Designing a minibinder against an Xcc1710-like protein

The target, from an Xcc1710-like domain-containing protein of a Pseudomonadota bacterium: MKLHEHIQRHMNLVSRYGPAGIEVNGMNHARPLILAPGFIHADWIAGPEQLTPESLAPLWPLDPRVVLVGATGVAVAGLKSLRSFLATRQVALEVMDLGAACRTYNVLAQEERQVVALLFPS

The starting binder, 74 residues long: PPRTPEELEADREMRELFVEIQTPPEGVDEAEIIEDMKEAVRILLAFLEADSEEERREVRRRMAELYERWKRRQ

Folding the sequences together gives this model.
């Protein structure tokens, strides 16, 4: 039962990633998602080309200090513009492959940092 | 005061080192470098909180030193 696990941890962590998607809390996500220690938004956008300041609206209540973009073999358009936008909010944007993003997210989350990951399955 | 091109280049170089530490070469055991990955994250957070070029320079130095130790473990 997933409820017991959520109560004990109170924190989302990536347990697996690969060609089939990204596994969090025993559930596989094959579409782009917003992931934070206490929040998952799996019905977000269809692909990285739709990543814009407007698409980040669900992120602001999370009060992030760092946003990670994880994408492997897929171009994420508009990253310079998005980095500039996030910088006006004193939020760092770091871009890396999916595996690196998942691992970095887990470290930040376990350090109880205000991290949000924008993860793009292949 | 406005940031110089040299300062912005140094920031970019530091971020590249950070990404390399988070992306170990093929065949490297993640368990052997996990502490380096965690420390790199802490340094990045300190960079985001820096209020002066002196502080940013110190953080960039810390990342470069960590990167050199990380490379030697490869």
């Amino acid at each position: 039962m997933k409820l017991h696990e959520h109560i004990q941890r109170h924190m989302n962590l990536v347990s697996r990633y690969g060609p089939a998607g990204i596994e969090v809390n025993g559930m596989n996500h094959a579409r782009p998602l917003i992931l934070a220690p206490g929040f998952i938004h799996a019905d977000w956008i269809a692909g990285p080309e739709q990543l814009t300041p407007e698409s980040l609206a669900p992120l602001w209540p999370l009060d992030p200090r760092v946003v990670l973009v994880g994408a492997t073999g897929v171009a994420v358009a508009g990253l310079k513009s998005l980095r500039s936008f996030l910088a006006t909010r004193q939020v760092a944007l770091e871009v890396m492959d999916l595996g690196a993003a998942c691992r970095t997210y887990n470290v930040l989350a376990q350090e109880e940092r205000q991290v949000v990951a924008l993860l793009f399955p292949s | 005061p406005p940031r110089t091109p040299e300062e912005l280049e140094a920031d970019r170089e530091m971020r590249e080192l950070f990404v390399e530490i988070q992306t170990p070469p093929e065949g490297v055991d993640e368990a052997e470098i996990i502490e380096d990955m965690k420390e790199a994250v802490r340094i990045l957070l300190a960079f985001l909180e820096a209020d002066s070029e002196e502080e940013r320079r110190e953080v960039r130095r810390r990342m470069a030193e960590l990167y050199e130790r990380w490379k030697r473990r490869q």

The site on the target combines a helix, bearing A100, R103, T104, V107, L108 and E111, with strand residues such as A92, E94 and M96 and the loop residues D97 and R113. The binder faces it with its first two helices. Each trial mutates the baseline, meaning the best design so far. All structures and outcomes here come from computation, with no experiment to confirm them.

1. Q: What happens when the binder takes Q to L at position 22, L to K at 45 and L to T at 48? A: The mutations are predicted to weaken binding, and are dropped. In the baseline, Q22 hydrogen-bonds to target R103 and T104, while L45 and L48 rest against target R113 and A92. The variant cannot be placed reliably, so contacts cannot tell us which mutation matters.

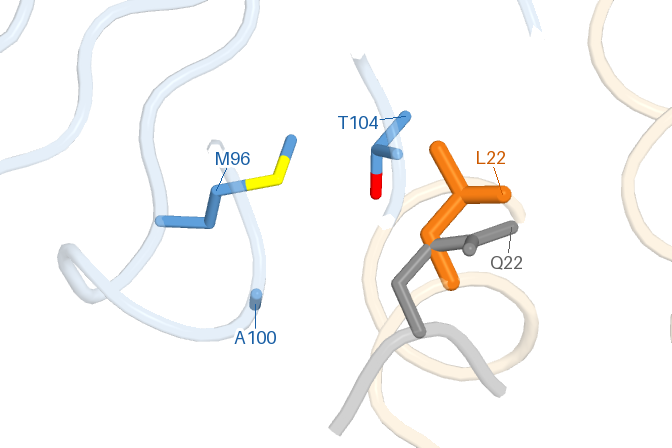
Q to L at position 22 near target M96, A100 and T104, with the old side chain gray, the new one orange and target residues blue. Each close-up shows one of several predicted models, with close polar atoms joined by dashes; the discussion ignores those that don't recur across predictions.

2. Q: What about E to R at position 30 with K to G at 38? A: The modelled interface deteriorates, leaving the binder's placement uncertain and the baseline unchanged. E30 forms a salt bridge with target R103, which arginine might repel. Glycine removes the side chain lying against target V107 and may loosen the binder's second helix.

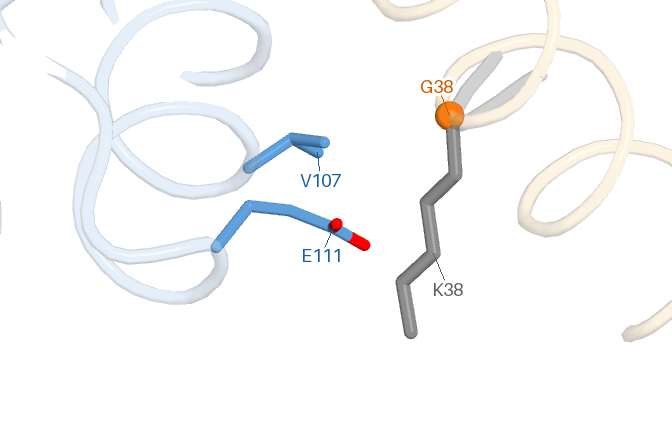
K to G at position 38, overlaid on the baseline pose, near target V107 and E111.

3. Q: Suppose we have K to E at position 38 and V to S at 41? A: This pair is predicted to destabilize the complex, and is discarded. Both original residues touch target V107, and V41 also meets target L108. No dependable pose emerges, but a small, polar serine plausibly suits this hydrophobic patch poorly.

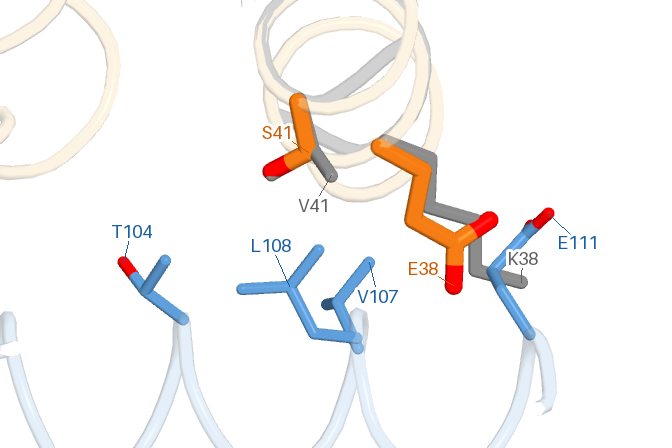
V to S at position 41 and K to E at 38, overlaid on the baseline pose, near target T104, V107, L108 and E111.

4. Q: How do Q to M at position 22 and E to K at 30 fare? A: They are predicted to strengthen binding greatly, and both enter the baseline. M22 trades glutamine's hydrogen bonding for packing against target A100, R103 and T104. K30 gives up the salt bridge to target R103, and binder R15 no longer sits near the like-charged target R83. Methionine's flexible, nonpolar chain may explain the gain, though neither mutation is tested alone.

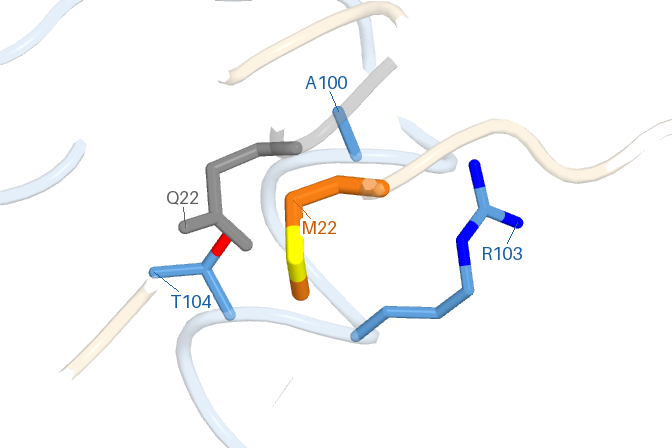
Q to M at position 22, beside target A100, R103 and T104.

5. Q: What follows from V to Q at position 19, E to R at 20 and K to E at 30? A: The modelled interface improves, and all three are carried forward. Where valine only grazes the target, Q19 lies against target M96 and D97 and hydrogen-bonds to the latter's backbone. E30 regains its salt bridge with target R103, binder K38 settles against target V107, and position 20 makes no lasting contact either way. Both glutamine's reach and the restored charge pair could contribute.

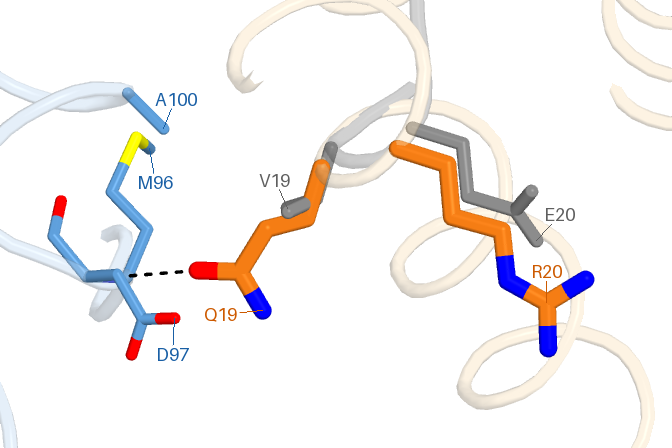
V to Q at position 19 and E to R at 20, with target M96, D97 and A100.

6. Q: What of P to G at position 24, E to A at 30 and L to R at 44? A: These are predicted to destabilize the complex severely, so the baseline stands. Position 44 goes from packing against target E94 to forming a salt bridge with it, but binder R15 loses its own bridge there. Target R103 loses proline's packing and its pairing with binder E30, and binder F18 leaves target M96 and T104. New contacts from binder Q19, T23 and M37 apparently cannot compensate.

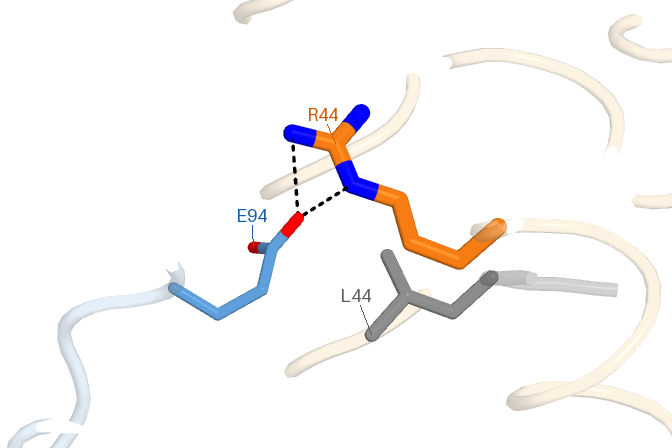
L to R at position 44, beside target E94.

7. Q: And E to Q at position 26 with E to I at 30? A: Binding is predicted to weaken, and neither is kept. Position 26 has no stable target contact before or after. I30 merely brushes target R103, so the missing salt bridge is the likelier cause.

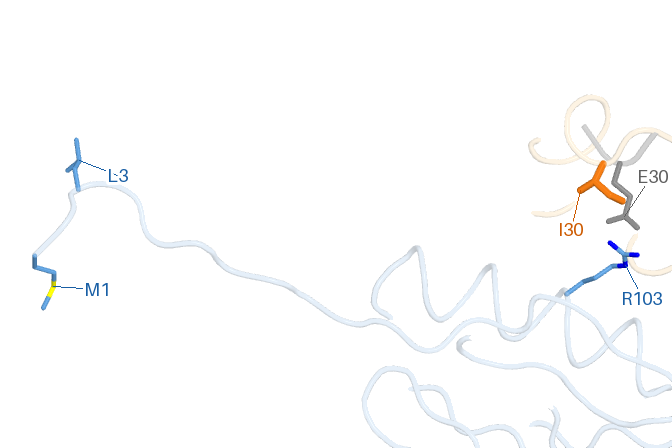
E to I at position 30, with target M1, L3 and R103.

8. Q: What do T to L at position 23, L to D at 45 and L to M at 48 do? A: The modelled interface deteriorates, and the set is dropped. L23 packs against target D97, G99 and A100, where threonine hardly engages, and M48 adds target V66. However, D45 swaps packing against target L108 and R113 for a salt bridge to R113, while binder Q19 and M22 lose some packing. Lost hydrophobic cover may outweigh the additions.

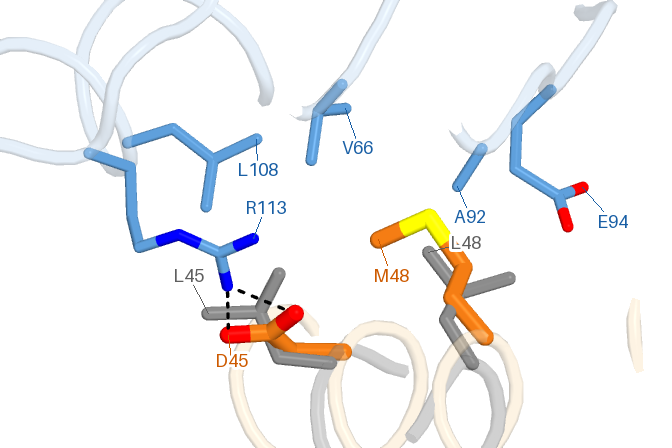
L to M at position 48 and L to D at 45, with target V66, A92, E94, L108 and R113.

9. Q: How about M to Q at position 37 and K to L at 38? A: Together they are predicted to destabilize the complex, so the baseline stays. Q37 turns a glancing contact with target R103 into a hydrogen bond, and L38 still meets target V107. Binder T23 and E49 gain contacts, but M22 loses its backbone hydrogen bond to target R103 and its packing against target T104, which may cost more.

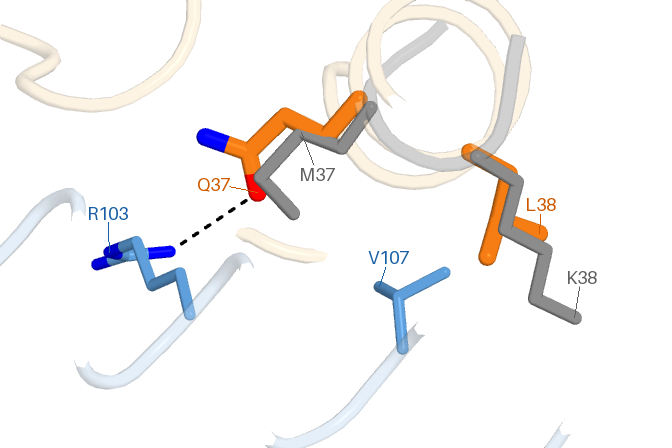
K to L at position 38 and M to Q at 37, beside target R103 and V107.

10. Q: What comes of M to F at position 22, V to K at 41 and L to E at 48? A: They are predicted to weaken binding sharply, and none is retained. Without a trustworthy pose, we can only infer why. Charges replace nonpolar side chains facing target V107, L108 and A92, and a rigid ring may not fit where methionine lies along the target helix.

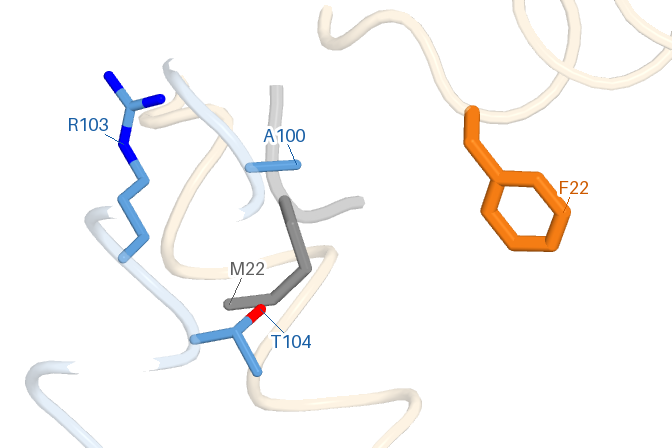
M to F at position 22, overlaid on the baseline pose, near target A100, R103 and T104.

11. Q: What would you expect from E to A at position 9 and W to Y at 70? A: Predicted binding is essentially unchanged, and the baseline is kept. Neither position holds a steady contact with the target before or after, which probably explains the indifference.

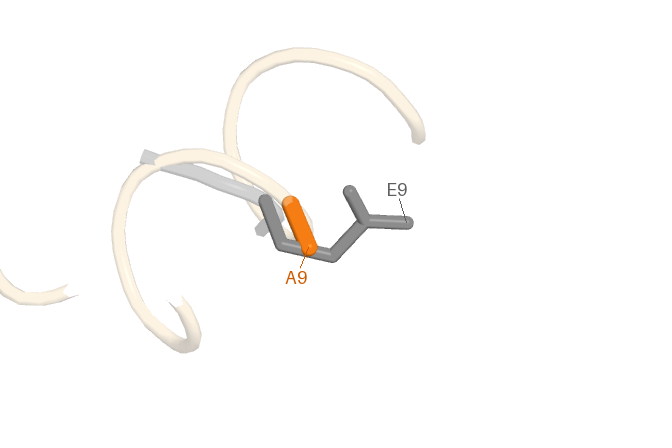
E to A at position 9, with no target residue near enough to draw.

12. Q: And from Q to R at position 19 with K to N at 38? A: The modelled interface deteriorates markedly, and both are rejected. R19 only skims target V95, giving up glutamine's packing and its hydrogen bond to the backbone of target D97. The shorter N38 scarcely reaches target V107, and binder L48 loses target E94. Both helices seem to lose grip.

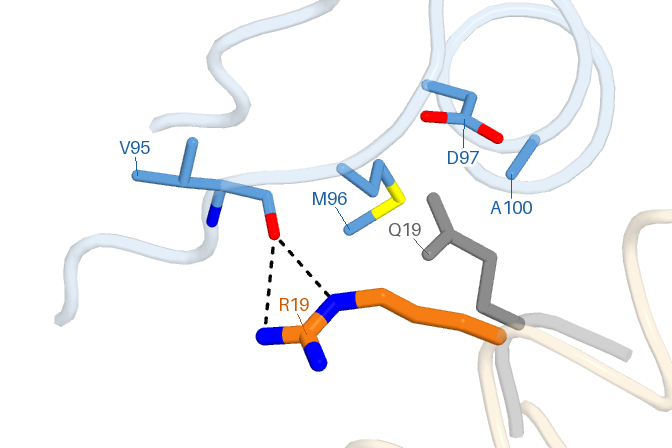
Q to R at position 19, with target V95, M96, D97 and A100.

13. Q: What if M to D at position 22 joins E to A at 9 and W to Y at 70? A: The combination is predicted to destabilize the complex greatly, and is discarded. The latter two mutations are neutral together in trial 11, which points to D22. No reliable pose is found, but a short, charged side chain presumably cannot replace methionine's packing against target A100, R103 and T104.

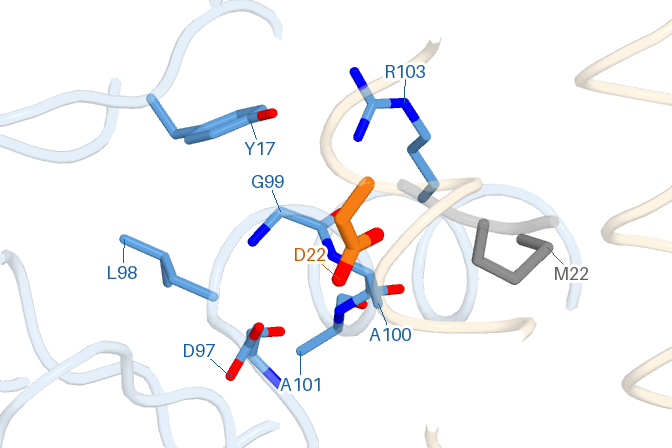
M to D at position 22, overlaid on the baseline pose, near target residues including D97, A100 and R103.

14. Q: Where do M to K at position 37 and I to L at 43 lead? A: They are predicted to weaken binding, and are not adopted. Position 43 stays out of steady contact. K37 puts a positive charge beside target R103, which methionine only grazes, suggesting repulsion. Binder K38 also slips off target V107.

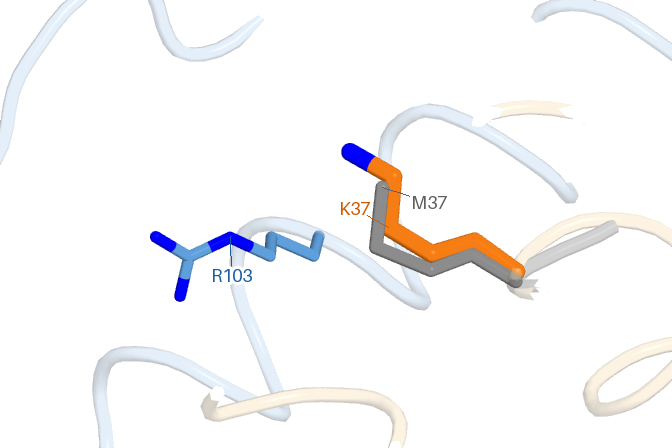
M to K at position 37, beside target R103.

15. Q: What about E to L at position 26, L to I at 44 and L to F at 48? A: The modelled interface deteriorates substantially, and the baseline holds. Position 26 remains unengaged, I44 loses leucine's contact with target E94, and F48 keeps target A92 and E94 while adding V66. Altered branching or bulk may matter, but these modest contact changes do not explain so large an effect.

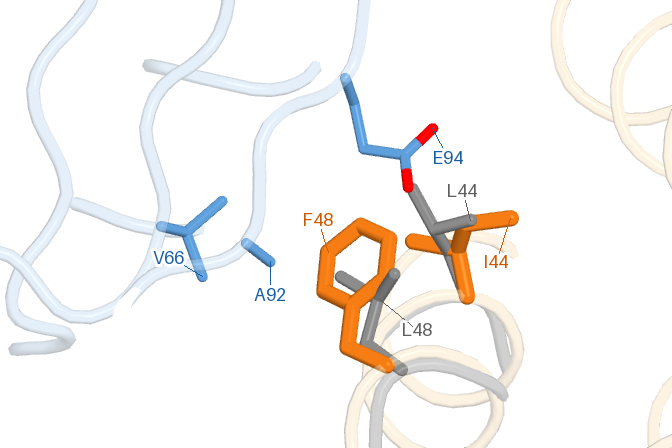
L to F at position 48 and L to I at 44, with target V66, A92 and E94.

16. Q: How do Q to E at position 19 and M to A at 22 fare? A: Binding is predicted to weaken, so neither is kept. E19 still touches target M96 but loses the hydrogen bond to target D97, whose negative charge may repel it. A22 keeps target A100 and the backbone hydrogen bond to target R103, yet no longer packs against R103 or T104. Binder M37 takes up those contacts, perhaps softening the loss.

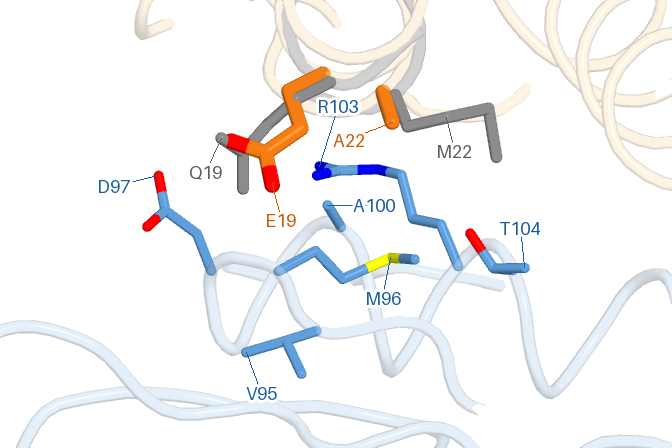
M to A at position 22 and Q to E at 19, with target residues including M96, D97, A100, R103 and T104.

The best design overall comes from trial 5 and is predicted to bind far more strongly than the start. It carries V to Q at position 19, E to R at 20 and Q to M at 22, with E30 restored.

Its sequence: PPRTPEELEADREMRELFQRIMTPPEGVDEAEIIEDMKEAVRILLAFLEADSEEERREVRRRMAELYERWKRRQ

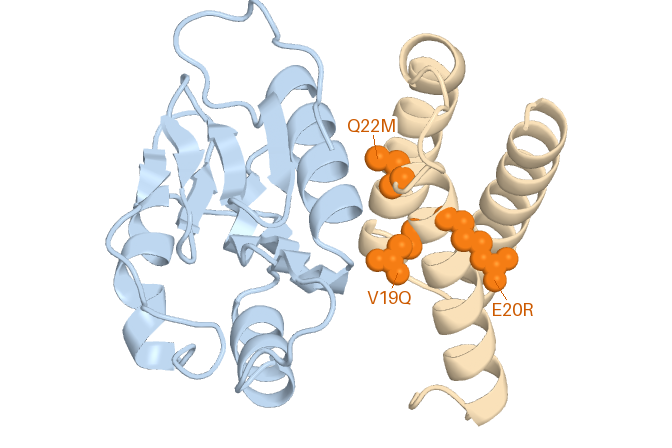
The whole final complex, with the target pale blue, the binder pale orange and side chains that differ from the start as orange spheres.

So what does this target want? On the binder's first helix, the predictions favor a flexible, nonpolar M22 against target A100, R103 and T104, and a neutral Q19 that hydrogen-bonds to the backbone of target D97, supported by binder F18 and the loop residue P24. On the second helix, they favor aliphatic V41, L44, L45 and L48 across the target's helix and strand, with the long K38 side chain over target V107. Binder R15, E30 and R42 supply opposite charges to target E94, R103 and E111, respectively.

The predictions disfavor aspartate at binder position 22 most clearly. More tentatively, since mutations come in groups, they argue against polar or charged replacements in the aliphatic row, shortening K38, and placing like charges beside target R103 or D97. Added contacts tend not to pay when existing ones are lost.